# Side-chain replacements in a nanobody directed at an acyl carrier protein

The target is an acyl carrier protein from Actinomycetota, or possibly one domain of it: MTTVAEPAQLHDLIADVLDLDPGTVTDADTPATLPAWTSLRHLQLVVTLEEVYAVSFAYEEVRDVPSIGFLRDLLRGKGAAV

The starting binder is a 124-residue nanobody (VHH): QVQLVESGGGLVQAGGSLRLSCAASGRTFSLKAMGWFRQAPGKEREFVAAIYPRLGSTYYADSVKGRFTISRDNAKNTVYLQMNSLKPEDTAVYYCAAQSQYFSARTAEYYDYWGQGTQVTVSS

Predicted structure:
Amino acid sequence: MTTVAEPAQLHDLIADVLDLDPGTVTDADTPATLPAWTSLRHLQLVVTLEEVYAVSFAYEEVRDVPSIGFLRDLLRGKGAAV
Amino acid sequence: QVQLVESGGGLVQAGGSLRLSCAASGRTFSLKAMGWFRQAPGKEREFVAAIYPRLGSTYYADSVKGRFTISRDNAKNTVYLQMNSLKPEDTAVYYCAAQSQYFSARTAEYYDYWGQGTQVTVSS
Repeated sequence: MTTVAEPAQLHDLIADVLDLDPGTVTDADTPATLPAWTSLRHLQLVVTLEEVYAVSFAYEEVRDVPSIGFLRDLLRGKGAAV
Repeated sequence: QVQLVESGGGLVQAGGSLRLSCAASGRTFSLKAMGWFRQAPGKEREFVAAIYPRLGSTYYADSVKGRFTISRDNAKNTVYLQMNSLKPEDTAVYYCAAQSQYFSARTAEYYDYWGQGTQVTVSS
């Protein structure tokens, strides 16, 4: 399965959804530090992560995401290899 | 602003193989997903396969898993559908499609660009 994302690929996936250059996001980034992370982009990100990592999010889990690091931990808890 | 041109359709006997090509031209830098859909006469269009070219992730309808393979040219503007072990129920017009924004790659309504289609006919 060549479709499983590696840890470094999570940042590149997120950057691509937000239309940011590769290597420009970190686990410390938040919706406040990344202006491109708008409400629309948040929805696109959630849907894309569910599809890529074959996971499901409850609304409460992703309504307020404090950081990319939190999102990585949430994905790991659901079995994603991030 | 983006044009998609399919090729490679035709008539083939059951058990045979075909390779479809989809060449994209125009403002292709904005494309996030490319995929194949098919429609048989009197039926609704259905998802076949998709790829997120920048991520390398691929997705298949259950009816084609293990038989069809979607892939991308390293030059980034052509997507292929290798169809093996073809069955009469694979007979349809196959459409290439592309998305300019990330949403679901399996959902036709999120695809902004569509080719004109190429006929695939599988005889028994």

The site on the target is mostly helical. Its helices present hydrophobic L13, V17, L40, V47 and V52, polar Q44 and T48, acidic D16 and E51, and basic R41, while E6, P7 and A8 lie in a loop.

All structures and binding outcomes described here are predicted by computation, and none has been measured experimentally. Each mutant is made from, and compared with, the template, meaning the best design up to that point. Residues belong to the nanobody unless marked as the target's, and numbering runs sequentially along each chain instead of following an antibody convention.

## 1. S57Y+Y102N+S104D

With S57Y in CDR2 and Y102N+S104D in CDR3, computed binding goes down. The mutant adds an aromatic ring to one loop, removes one from the other and introduces a negative charge. Neither it nor the starting design can be placed reliably on the target, so contacts cannot explain the difference.

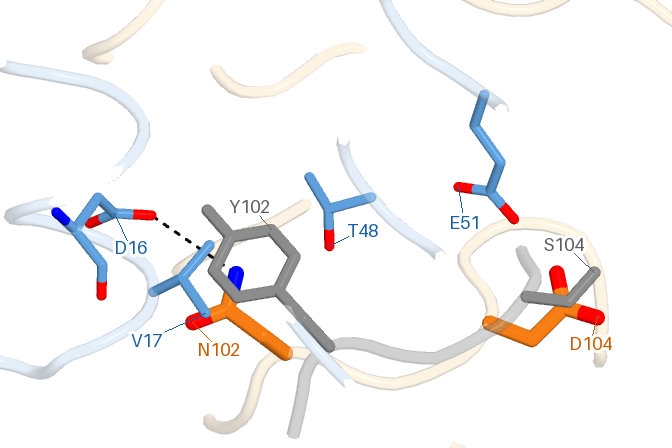
Y102N and S104D near target D16, V17, T48 and E51, with old side chains in gray, new ones in orange and target residues in blue. Here and below, any dashes link polar atoms that lie close in one sampled model; the text counts only contacts that most of the models share.

## 2. A105P+A108E

Computed binding goes up with the CDR3 replacements A105P+A108E, and this mutant becomes the template. The nanobody now adopts a well-defined pose, in which P105 rests against target E51 and E108 makes no lasting contact. Proline restricts the backbone and may hold CDR3 in a shape that suits the site, although the effects of the two replacements cannot be separated.

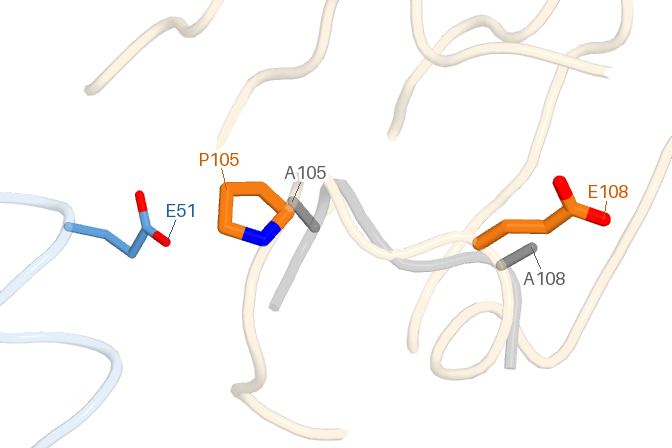
A105P and A108E, shown with target E51.

## 3. F103Y

F103Y adds a hydroxyl to a CDR3 ring, and computed binding goes down sharply. In the template, F103 lies against target Q44, whereas the mutant has no dependable pose. Tyrosine keeps the ring that makes this contact, so the contacts do not explain why this template responds so strongly.

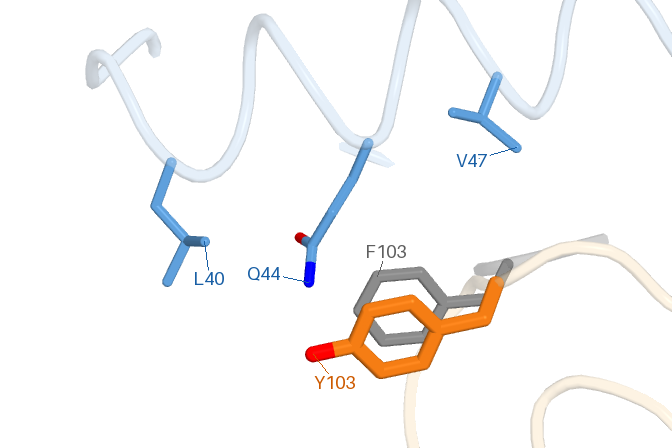
F103Y beside target L40, Q44 and V47.

## 4. G56K+Y59I+Y102D

When G56K+Y59I in CDR2 accompany Y102D in CDR3, computed binding goes down steeply, and the pose becomes uncertain. G56 has no regular partner, but both tyrosines do. Y59 packs against target E51 and hydrogen-bonds to its backbone, while Y102 hydrogen-bonds to target D16 and lies across target D16, V17 and T48. An aspartate at 102 would plausibly be repelled by target D16, though any of the three replacements could contribute.

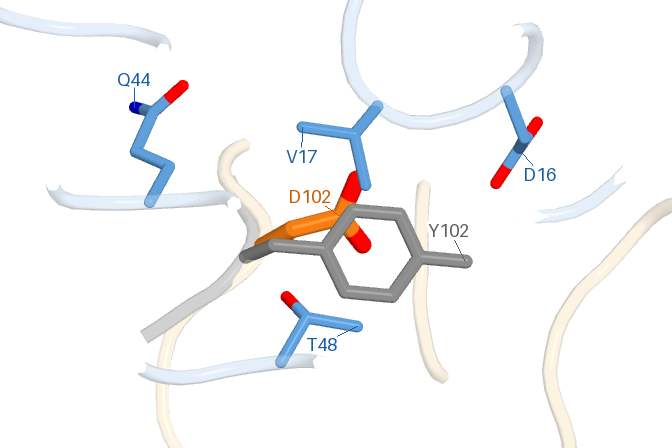
Y102D with target D16, V17, Q44 and T48.

## 5. Y52W+S57L+Q101I

For Y52W+S57L in CDR2 plus Q101I in CDR3, computed binding goes down by a wide margin. The template sets Y52 against target E51 and V52, brushes target V52 with S57, and hydrogen-bonds to target Q44 through Q101. The mutant finds no settled position. Added bulk in CDR2 may crowd the helix, and an isoleucine side chain cannot supply the glutamine's hydrogen bond.

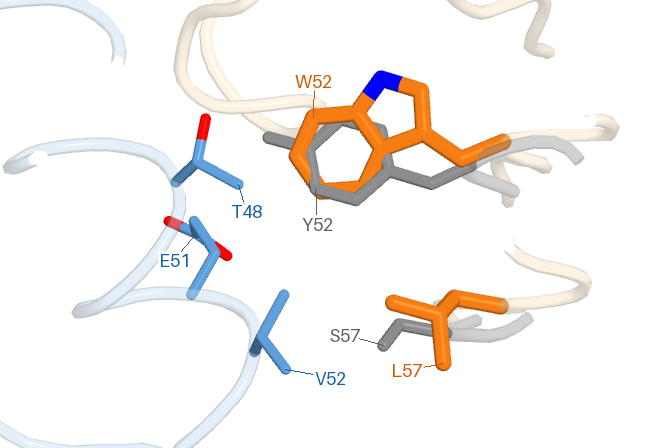
Y52W and S57L near target T48, E51 and V52.

## 6. G56H+F103S

Computed binding goes down markedly with G56H in CDR2 and F103S in CDR3, and the complex is no longer well defined. Serine lacks the ring that F103 lays against target Q44. G56 makes no consistent contact, but glycine permits backbone angles that histidine disfavors, so either lost packing or a strained loop could be responsible.

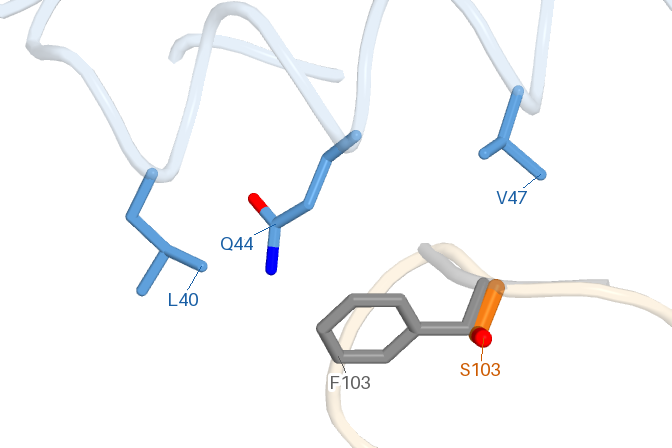
F103S laid onto the template's pose, with target L40, Q44 and V47.

## 7. Y102T

With Y102T alone in CDR3, computed binding goes down sharply, leaving no reliable pose. The tyrosine combines a hydrogen bond to target D16 with packing that extends over target V17 and T48. Threonine also carries a hydroxyl, but its short, branched side chain probably cannot reach as far or cover the same surface.

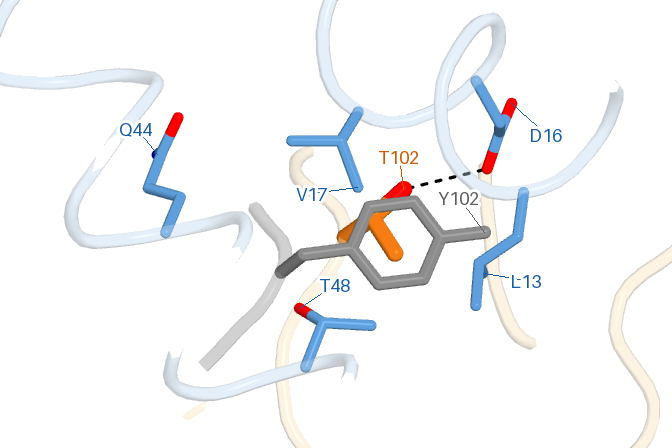
Y102T among target L13, D16, V17, Q44 and T48.

## 8. R54K

R54K exchanges one basic residue for another in CDR2, and computed binding goes down greatly. R54 forms a salt bridge with target D16, while the lysine mutant cannot be placed with confidence. Positive charge alone appears insufficient. Arginine's longer reach and flat guanidinium group, which can engage both oxygens of a carboxylate, may be what this position needs.

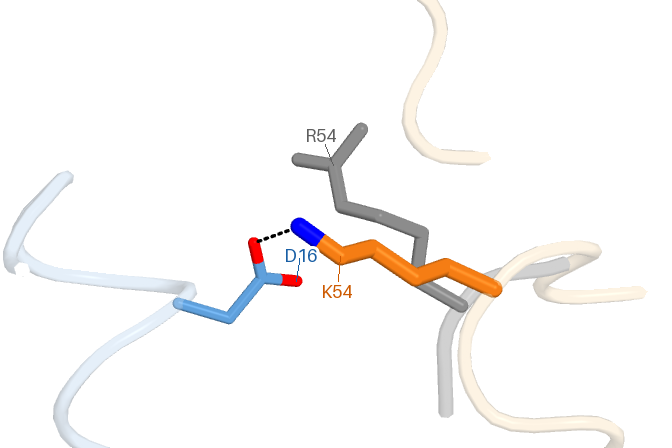
R54K next to target D16.

## 9. F103V

Under the single CDR3 replacement F103V, computed binding goes down steeply. The template's pose, with F103 against target Q44, gives way to an uncertain one. Valine is hydrophobic too, which suggests that the size or flat face of the ring matters more than nonpolar character alone.

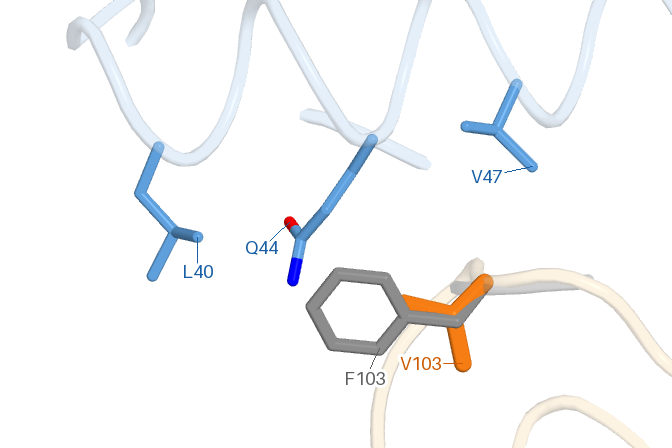
F103V superimposed on the template's pose, beside target L40, Q44 and V47.

## 10. Y102K

Y102K places a positive charge in CDR3, and computed binding goes down substantially. Lysine could in principle pair with target D16, the tyrosine's hydrogen-bond partner, yet no clear pose emerges. A flexible chain is probably a poor substitute for a ring that also covers target V17 and T48.

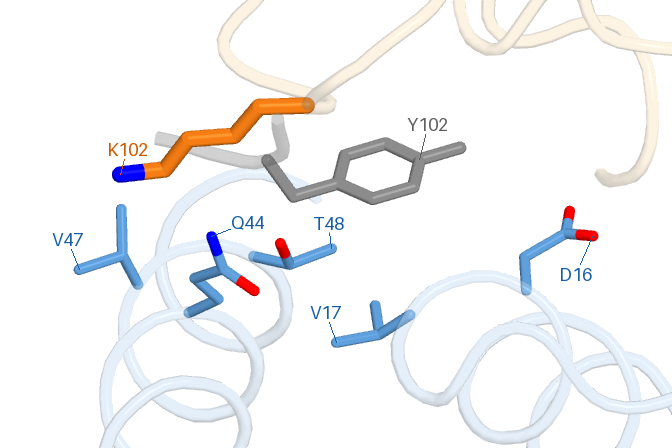
Y102K with target D16, V17, Q44, V47 and T48.

## 11. Y52H+R106N

Computed binding goes down sharply for Y52H in CDR2 combined with R106N in CDR3. Both original residues meet target E51: R106 forms a salt bridge with it, and Y52 packs against it and target V52. The mutant's placement is unresolved. Neutral asparagine cannot keep the ion pair and histidine offers a smaller, more polar ring, and either change might account for the loss.

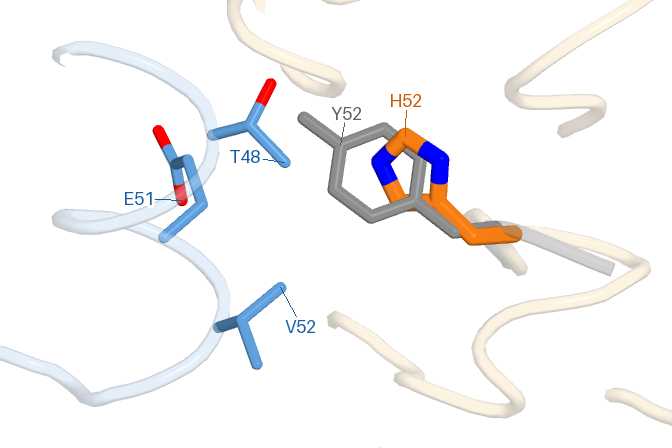
Y52H laid onto the template's pose, near target T48, E51 and V52.

## 12. Y59F

Y59F removes a hydroxyl from CDR2, and computed binding goes up, making this mutant the template. The hydrogen bond to the backbone of target E51 disappears, but the ring now packs against target V52 as well as target E51. Nearby, Y52 gains contact with target T48. More extensive packing along the helix appears to outweigh the lost hydrogen bond.

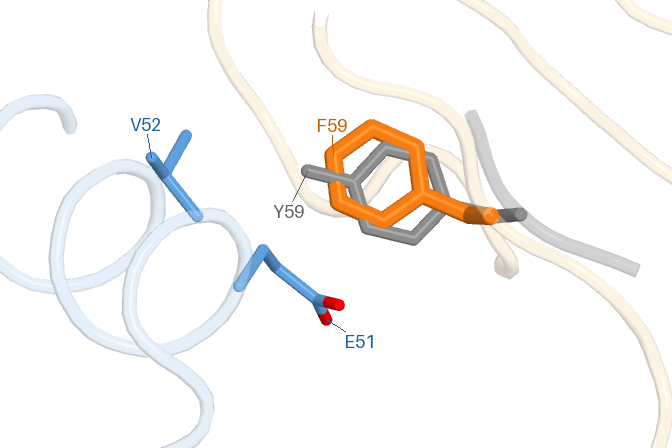
Y59F beside target E51 and V52.

## 13. Y52F+R54S+F59N

With Y52F+R54S+F59N, all in CDR2, computed binding goes down heavily and no trustworthy pose remains. Serine cannot reproduce the salt bridge from R54 to target D16, and asparagine lacks the ring that F59 sets against target E51 and V52. Y52, which contacts target T48 and V52, loses only its hydroxyl. The earlier sensitivity of R54 makes R54S a likely contributor, but the individual costs are unknown.

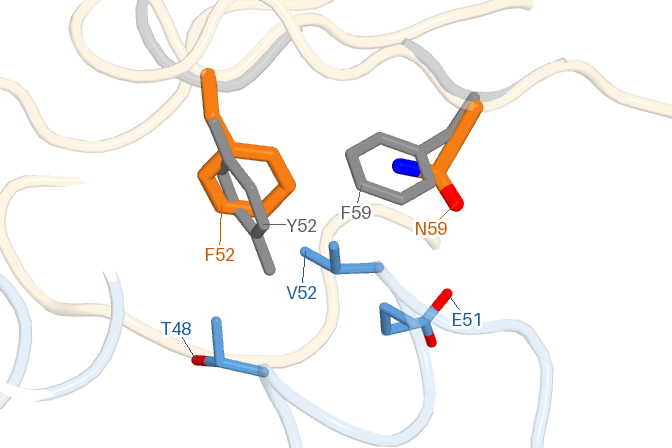
Y52F and F59N overlaid on the template's pose, with target T48, E51 and V52.

## 14. Y52K+F103Y

When Y52K in CDR2 is paired with F103Y in CDR3, computed binding goes down steeply. In the template, Y52 covers target T48 and V52, and F103 touches target L40 and Q44. The mutant has no definite pose. A charged lysine would seem ill suited to the uncharged patch beneath Y52, although this mutant by itself cannot distinguish the two replacements.

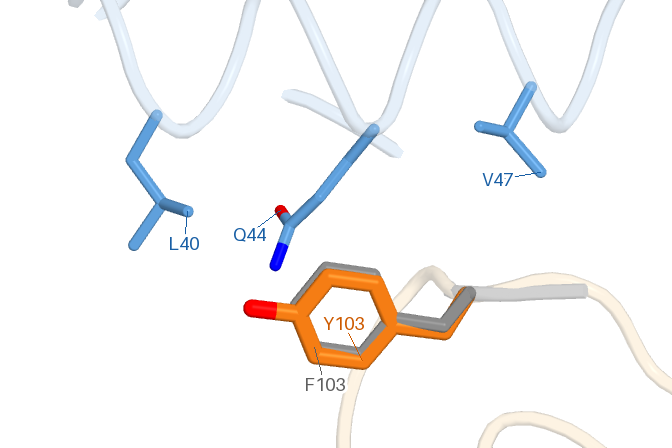
F103Y placed onto the template's pose, near target L40, Q44 and V47.

## 15. F103Y

With F103Y alone, now on the template carrying F59, computed binding is essentially unchanged, and the template is kept. Y103 still lies against target Q44 but no longer against target L40. The contrast with mutant 3 shows that this replacement's effect depends on its background, for reasons the contacts leave unclear. The result also points to Y52K as the main liability in mutant 14.

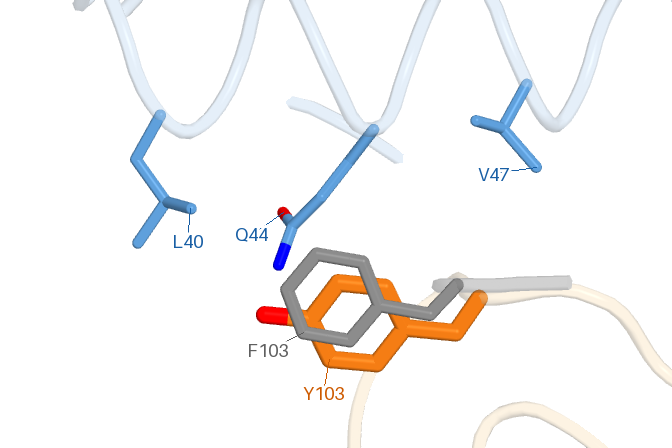
F103Y with target L40, Q44 and V47.

## 16. Q99M+Q101E+F103Y

Computed binding goes up strongly with Q99M+Q101E+F103Y in CDR3, and all three pass into the template. E101 retains the glutamine's hydrogen bond to target Q44 and adds a salt bridge with target R41. Y103 gives up target L40 but now hydrogen-bonds to target Q44 while packing against it. M99, like Q99, has no persistent contact, and Y52 loses its packing against target T48.

Because F103Y alone changes little, the gain seems to require at least one of the other replacements. The new charge pair is the most plausible source, though an indirect effect of M99 cannot be excluded.

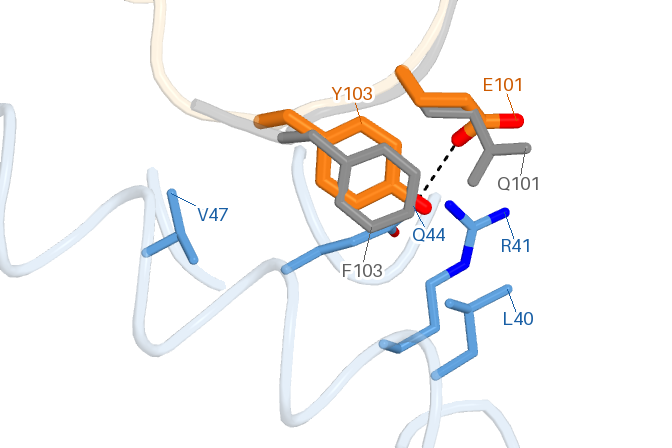
F103Y and Q101E near target L40, R41, Q44 and V47.

## 17. P53L+F59Y+Y103V

For P53L+F59Y in CDR2 with Y103V in CDR3, computed binding goes down markedly. V103 only grazes target V47, abandoning the tyrosine's contacts with target Q44, and E101 loses its salt bridge with target R41. Y59 recovers the hydrogen bond to the backbone of target E51 at the expense of packing against target V52, and Y52 regains contact with target E51. Position 53 has no steady partner in either form. The decline agrees with earlier preferences at 59 and 103, though removing the proline may also loosen CDR2.

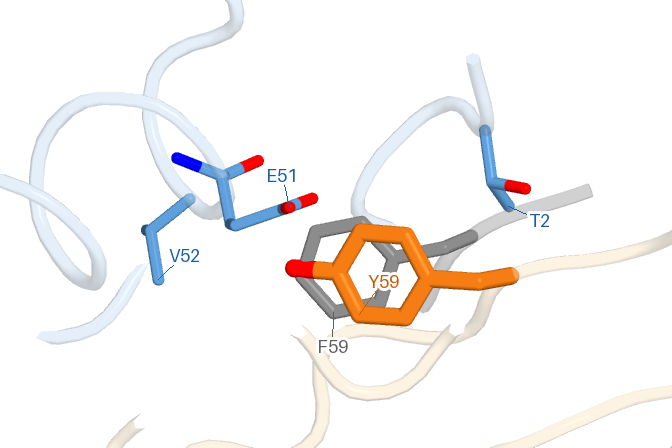
F59Y with target T2, E51 and V52.

## 18. Y102S

With Y102S in CDR3, computed binding goes down sharply. Serine still touches target V17 and makes a backbone hydrogen bond with target T48, but the tyrosine's hydrogen bond and packing with target D16 are gone. Elsewhere, K32 gains a hydrogen bond to the backbone of target D16, while L55 loses its backbone pairing with target A8. The new polar contacts apparently do not compensate for these losses.

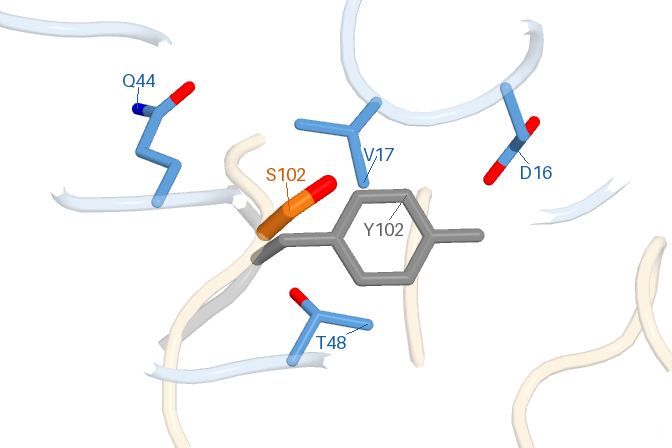
Y102S beside target D16, V17, Q44 and T48.

## 19. R54F+L55H

Computed binding goes down greatly with the adjacent CDR2 replacements R54F+L55H. F54 merely brushes target D16, where arginine both packs and forms a salt bridge. H55 keeps the leucine's contact with target L13 but loses its packing against target D16 and its backbone hydrogen bond with target A8. Together, the replacements probably loosen the hold of CDR2 on this part of the site.

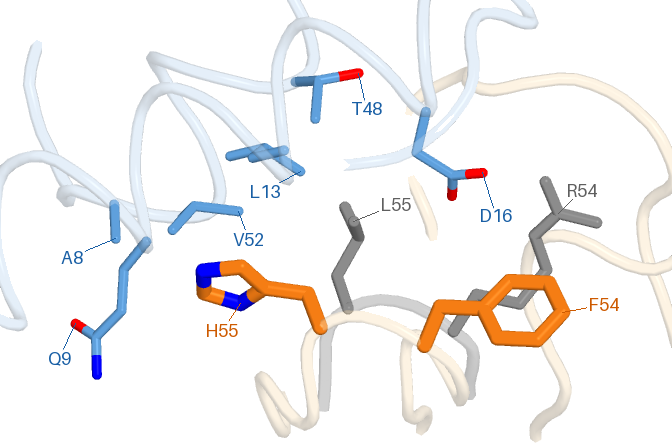
L55H and R54F among target A8, Q9, L13, D16, T48 and V52.

## Final design

The best design overall is mutant 16, which carries Y59F+Q99M+Q101E+F103Y+A105P+A108E. Its computed binding is far above that of the starting nanobody, and its interface is predicted with confidence.

Its sequence is: QVQLVESGGGLVQAGGSLRLSCAASGRTFSLKAMGWFRQAPGKEREFVAAIYPRLGSTFYADSVKGRFTISRDNAKNTVYLQMNSLKPEDTAVYYCAAMSEYYSPRTEEYYDYWGQGTQVTVSS

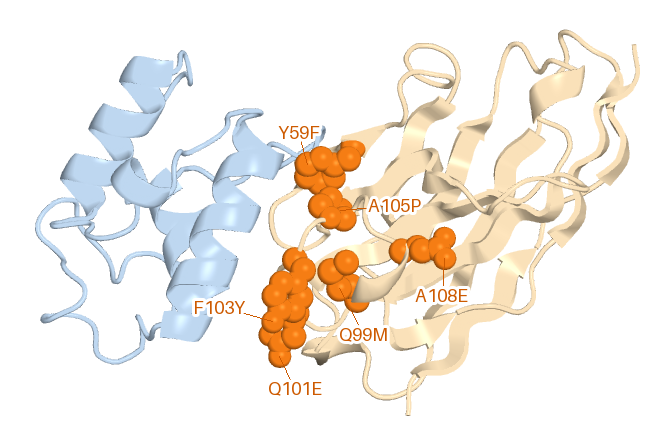
The final complex, with the target in pale blue, the nanobody in pale orange and side chains that differ from the start as orange spheres.

## What the target wants from a binder

The predictions favor aromatic rings against the helical surface, supported by complementary charges. R54 pairs with target D16, E101 with target R41, and R106 with target E51. At 54 the preference is for arginine even over lysine, whereas the evidence for E101 and R106 comes from combined replacements.

Among the rings, tyrosine is favored at 102, where it hydrogen-bonds to target D16 and covers target V17. Position 103 calls for an aromatic side chain against target Q44, with tyrosine adding a hydrogen bond in the presence of M99 and E101. Phenylalanine is preferred to tyrosine at 59, and it shares target V52 with Y52. L55 completes one side of the modelled interface at target A8, L13 and D16, while S104 and P105 meet target E51, the proline perhaps also steadying CDR3.

The predictions argue against small or charged residues at 102, small residues at 103, lysine at 52 and replacing R54. They also caution against valuing a hydrogen bond above packing, or assuming that a replacement behaves the same way in every template.